# A nanobody against a bacterial cupin domain-containing protein

Target: MIHFFKEALEKLDGDRIYRLTAELKERIGMREQNDLLEIMEYTKEGYSPVIDFGTWRVAILNYCEELEPRNIHKFQKHEETDEIFVLLKGECILYVAEGTDTVGTIYSQSMEKNKLYNVKKSTWHSHTLSRDTMVLIVENRDTDLSNSPEIELTEEQRRFLAAAVVQRTKNDY

Starting nanobody, numbered sequentially along the chain: DVQLQESGGGLVQAGGSLRLSCAASGSLSRFYNMGWWRQAPGKEREFVARIDYRLETDLADSVKGRFTISIDSAENTLALQMNRLKPEDTAVYYCFAQRHYGYWGQGTQVTVSS

Folding the sequences together gives this model.
């Protein structure tokens, strides 16, 4: 009886570990590797961290419906980290804004490849993505809702974001 | 659009257990951060438990050893197992999930009587 229960508990723990590893591969596309080199990719929609070490994080941001121009209705700021953006493919417009408790003047910046865009801590920001966009992000590992307030945009502010996207589209011709 | 719906709340005597579930519209695998927060009357909403994109868990000190957070992949739900409940655990419990934005459920009441 005691030996049987012990074996059952060990099997259950092993099955839980196996399920967690398989689910992690599903979520972030982890590839098999040895202890010397970790190779990570993320090809699903939206944002995901892919590498955390010490105090820093590298994440991938791909296109997602939430970031279509018509769906952007909030800005976010990170109180405890700068956020570096690097355009890997596609097209991305960054928006940053003045203000502490409100969103003031908004600036737009169309990203270029091979440049690093560092959004400073406590800066209201958002971004729009083309359907084929992939962006690399570097930020503090402990960035989450507890230190990243969100704020709703006014209708006028939403129109500003939409206008910047339309201007980019016209310039493609 | 993301919709989260909690279930499993109710009235329980101190020392008892409850299991909360949170269902999402669409797959839970698209969220890199999920968890539970709670709010007692007259207090601010406070952190209870989270599970991250590595499926690693973190719990508030006040619930460590009593609460367990997990994902039920078969049911596509986030669960909170609450054991050895205390009157201090009485609150509205909110499911939270984060993709690009953070999303909250409507909340479920947990009442622990002495």

All structures and binding outcomes here were computed, not measured.

## 1. R54V/L55G/H100F

In CDR2, R54 hydrogen-bonded to the backbone of target D52 and L55 rested against target L20; in CDR3, H100 touched target L67. With these mutations, the binder was predicted to bind about as well as before, so the starting design remained the incumbent. The pose shifted, V54 and G55 made no lasting contact, and F100 touched target L67 and H127. Either the CDR2 contacts mattered little or the phenylalanine offset their loss.

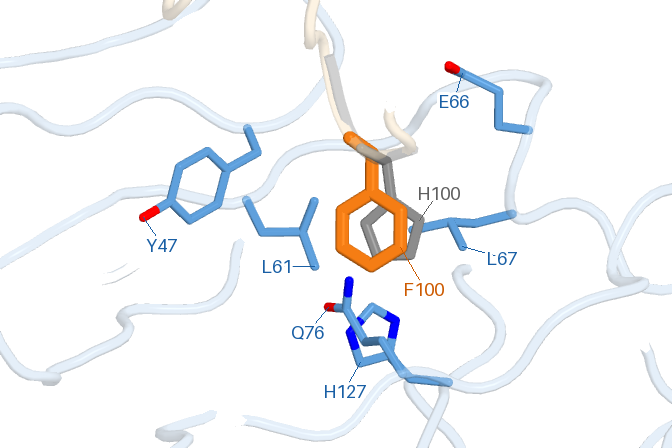
H100F near target L67 and H127, with the old side chain gray, the new one orange and target residues blue. Each close-up shows one of several predicted models, with close polar atoms joined by dashes; some don't hold up in repeat predictions, and the text doesn't count them.

## 2. Y53W/L55G

Y53 in CDR2 lay against target P49 and D52, hydrogen-bonding to the latter, while L55 touched target L20. The predicted effect was neutral, and neither mutation was kept. W53 covered target P49 and V50 but lost D52, and G55 again had no steady partner. Added ring surface may have balanced the lost contacts.

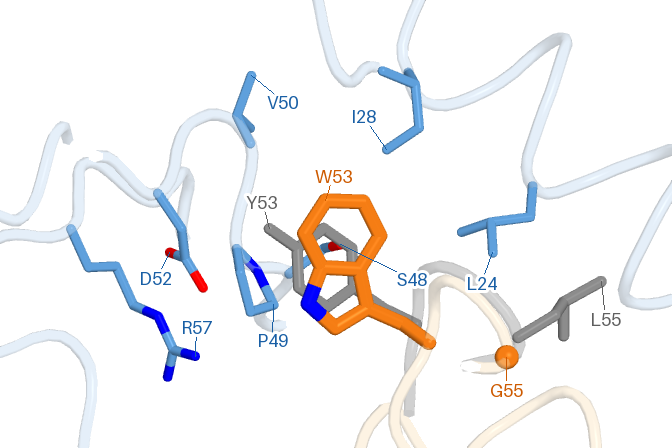
Y53W/L55G beside target P49, V50 and D52.

## 3. L28F/F96R

L28 in CDR1 had no regular target contact, whereas F96 in CDR3 leaned on target L145. The pair brought a loss of predicted affinity and was dropped. The mutant could not be placed reliably on the target. A charged arginine is a poor partner for leucine, though L28F may have contributed.

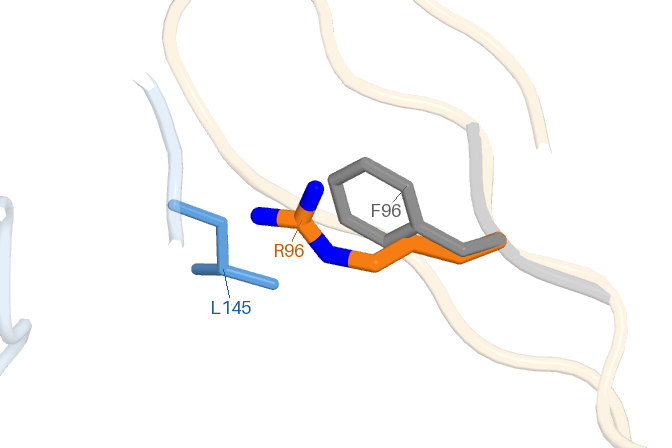
F96R near target L145, with the mutant superimposed on the earlier pose.

## 4. F96L

This mutation exchanged the ring against target L145 for an aliphatic side chain. In the model, it left binding no better or worse, and F96 stayed. L96 still touched that leucine, suggesting that the position needed hydrophobic surface more than aromaticity.

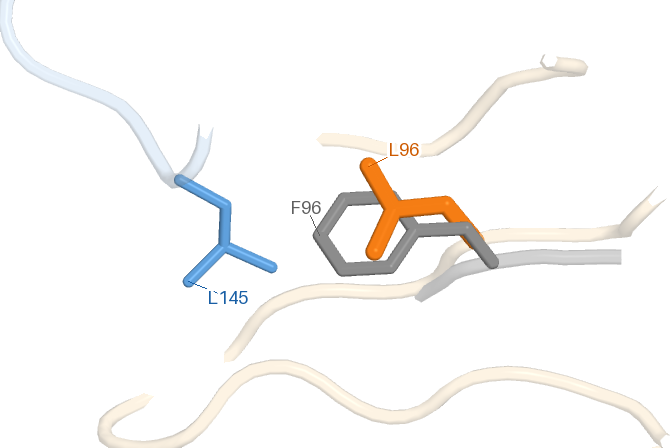
F96L beside target L145.

## 5. Y32N/Y53E/Y101L

These tyrosines spanned the loops: Y32 in CDR1 contacted target Y47 and P49, Y53 target P49 and D52, and Y101 in CDR3 target K74. The mutant was predicted to bind worse and was set aside. Its position on the target was uncertain. Removing the rings probably cost packing, and E53 would bring negative charge toward target D52, but the effects could not be separated.

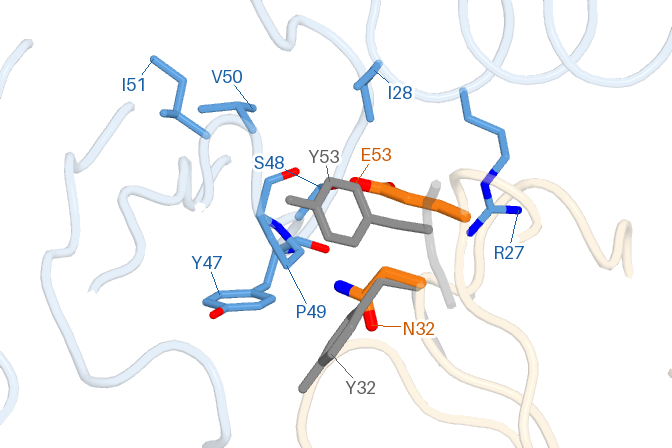
Y53E and Y32N near target Y47, P49 and V50, with the mutant overlaid on the earlier pose.

## 6. Y32Q

Here only the tyrosine against target Y47 and P49 was replaced. Relative to the incumbent, predicted binding fell, so Y32 was retained. No dependable binding mode emerged. A flexible, polar glutamine presumably could not supply the nonpolar face that those target rings favored.

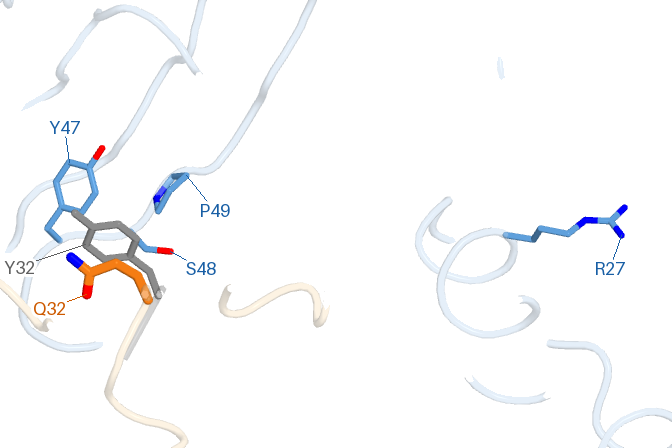
Y32Q near target Y47 and P49.

## 7. Y53H

Histidine put a smaller ring where Y53 met target P49 and D52. It probably made no real difference to predicted affinity and was not adopted. In a shifted pose, H53 touched target P49 and hydrogen-bonded to its backbone, while binder R99 lost its salt bridge to target E66. The new bond may have compensated for the lost contacts.

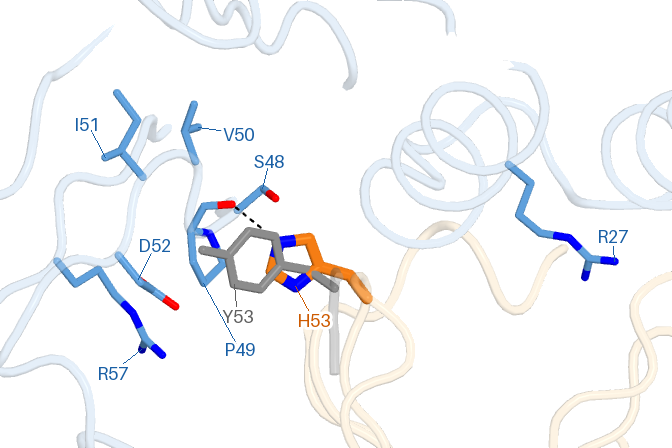
Y53H beside target P49 and D52.

## 8. R30L/Q98E

R30 in CDR1 had no persistent partner, and Q98 in CDR3 only grazed target L145. In the model, this pair improved binding, and the mutant became the incumbent.

The pose shifted. L30 lay against target K44, and its backbone hydrogen-bonded to target R27. E98 contacted target D144 and L145 and hydrogen-bonded to the L145 backbone. Binder S29 and H100 also gained hydrogen bonds, to target K44 and E66 respectively. Removing positive charge near the lysine may have helped, and the new contacts apparently outweighed any repulsion between E98 and target D144. Neither mutation was tested alone.

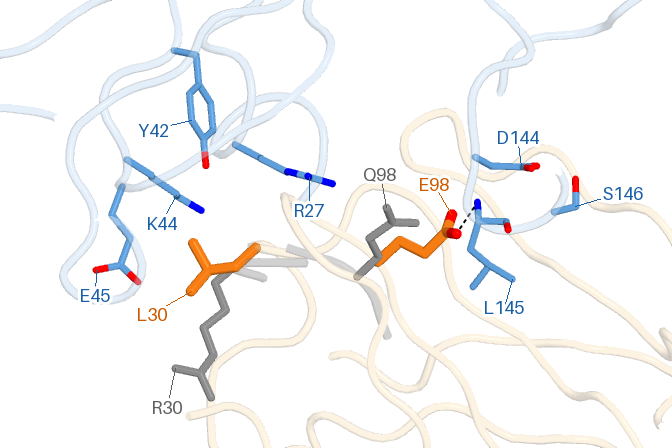
Q98E and R30L near target K44, D144 and L145.

## 9. R54P/G102P

R54 now formed a salt bridge with target D52, although it sat near the like-charged target R141. The backbone of G102 in CDR3 hydrogen-bonded to target E150. With both prolines, the binder was expected to bind far worse, and they were rejected. The model found no convincing placement. Proline lacks both arginine's charge and a backbone NH, so it could have broken either interaction, besides straining the loops.

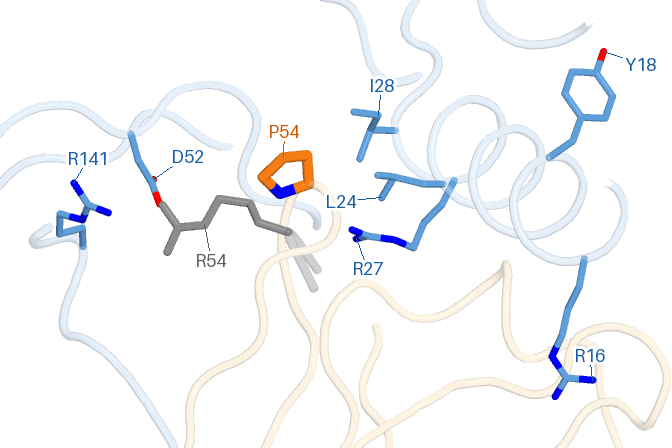
R54P near target D52 and R141.

## 10. S29E/R54M/Y101K

S29 in CDR1 hydrogen-bonded to target R27 and K44, and R54 paired with target D52. Y101 contacted target K74 and E150 and hydrogen-bonded to the K74 backbone. The predicted effect was a large reduction in binding, leaving the incumbent unchanged. No trustworthy pose was obtained. Methionine could not keep the salt bridge, and K101 would put like charge beside target K74; either could have contributed, as could S29E.

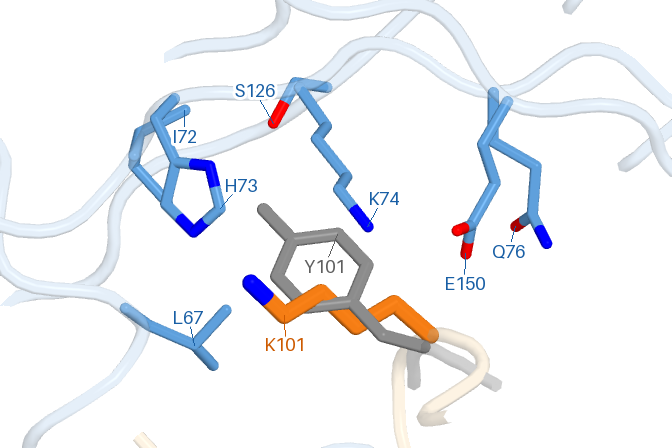
Y101K near target K74 and E150.

## 11. Y53W

Tryptophan, this time alone, replaced the tyrosine that touched target P49 and hydrogen-bonded to target D52. It gave a gain in predicted affinity and was carried forward. The pose adjusted, and W53 lay against both residues without the hydrogen bond. The broader ring probably mattered more than the hydroxyl. Its neutral showing in mutant 2 could reflect the accompanying L55G or the absence of R30L/Q98E.

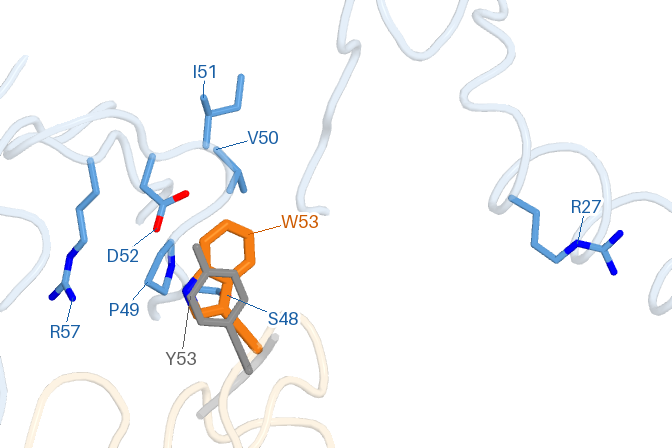
Y53W beside target P49 and D52.

## 12. N33F/Y101R/G102R

N33 in CDR1 just brushed target D144, Y101 rested on target K74 and E150, and the G102 backbone bonded to target E150. In the model, these mutations left the binder much worse at binding, and none was kept. Its placement was unreliable. Although arginine might pair with target E150, the nearby K74 could repel it, and the added bulk at binder positions 33 and 102 may not have fitted.

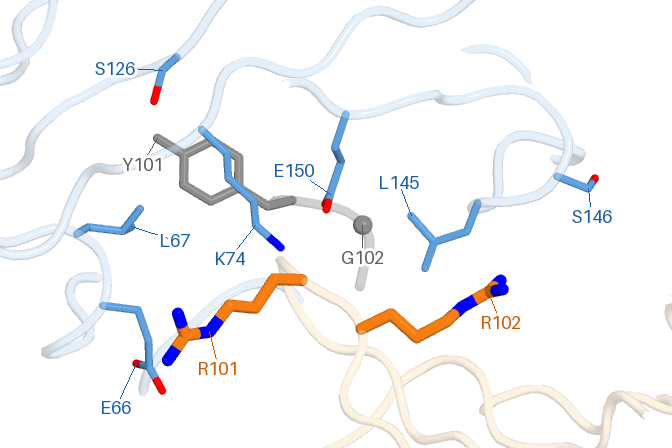
Y101R/G102R near target K74, L145 and E150.

## 13. F96Y/Y101W/G102S

All of these lay in CDR3, where F96 touched target L145, Y101 target K74 and E150, and G102 target E150. The mutant was predicted to bind better and became the incumbent.

Y96 stayed against target L145, while W101 kept the old partners and also reached target F75. S102 preserved the backbone bond, added a side-chain hydrogen bond to target E150 and touched target L145. The larger ring and small hydroxyl seemed to extend existing contacts without adding charge, though no single mutation could be credited.

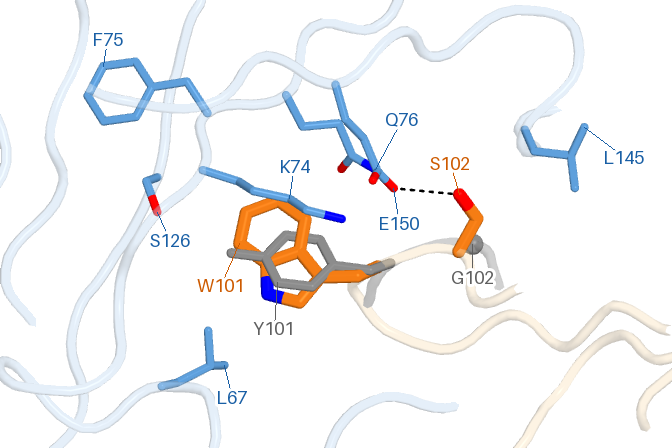
Y101W/G102S among target K74, F75, L145 and E150.

## 14. Y32F/E98M

Y32 lay on target Y47 and P49, while E98 contacted target D144 and L145 and hydrogen-bonded to the L145 backbone. Predicted binding declined against the incumbent, and the pair was discarded.

F32 and M98 kept the packing partners, but the hydrogen bond disappeared. As the pose shifted, binder N33 gained a hydrogen bond to target D144 and S102 lost touch with target L145. Relieving the like-charge pairing apparently did not repay the lost contacts, though the missing Y32 hydroxyl may also have mattered.

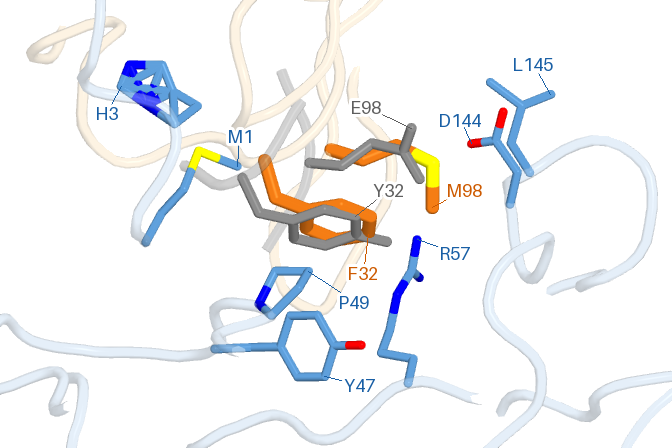
Y32F/E98M near target Y47, P49, D144 and L145.

## 15. Y32L/R54Y

Y32 still contacted target Y47 and P49, and R54 held its salt bridge to target D52. The prediction was a large affinity loss, so the incumbent stood.

L32 kept the same partners, while Y54 touched target L24 and D52, exchanging the salt bridge for a hydrogen bond. The pose moved: binder W53 reached target S48, but S29 and L30 lost target K44, and framework W37 lost target L145. These more distant losses suggested that the mutated residues had helped seat the whole nanobody.

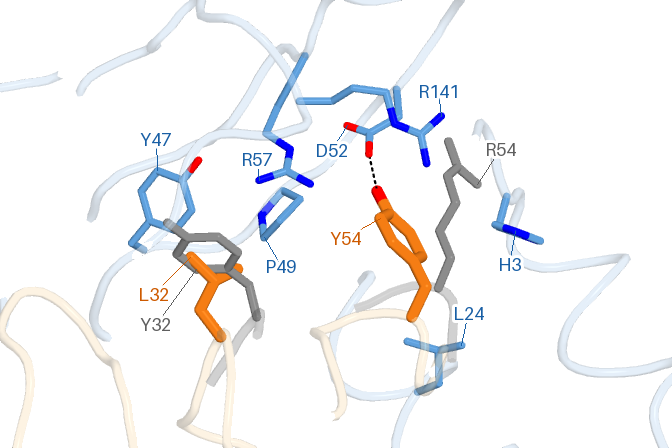
R54Y and Y32L near target L24, Y47, P49 and D52.

## The best design and what the target wants

Mutant 13 was the best overall, carrying R30L/Y53W/F96Y/Q98E/Y101W/G102S. It was predicted to bind far better than the starting design, with moderate confidence in the modelled interface.

Final sequence: DVQLQESGGGLVQAGGSLRLSCAASGSLSLFYNMGWWRQAPGKEREFVARIDWRLETDLADSVKGRFTISIDSAENTLALQMNRLKPEDTAVYYCYAERHWSYWGQGTQVTVSS

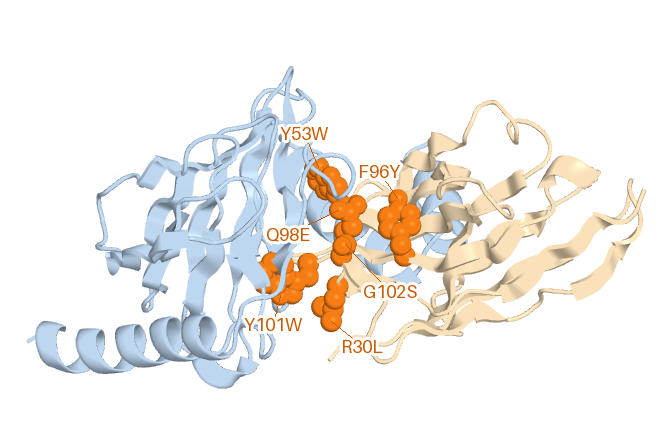
The final complex, with the target pale blue, the binder pale orange and the mutated side chains as orange spheres.

The predictions favored aromatic cover for the target strand from Y47 to D52: tyrosine at binder position 32 and tryptophan at 53, with R54 pairing with target D52. Target L145 suited hydrophobic company from binder position 96 and framework W37 and W104, with E98 bonding to its backbone. Around target K74, F75 and E150, the preferred combination was a large ring at binder position 101 and a small hydrogen-bonding residue at 102. At target K44, binder S29 supplied a hydrogen bond and L30 nonpolar contact, while binder R99 and Y103 engaged target E66.

The clearest thing to avoid was a polar amide at binder position 32. On the weaker evidence of combined mutations, the predictions also disfavored charge at 53 or 96, basic residues at 101, proline or arginine at 102, and replacing R54 once its salt bridge had formed.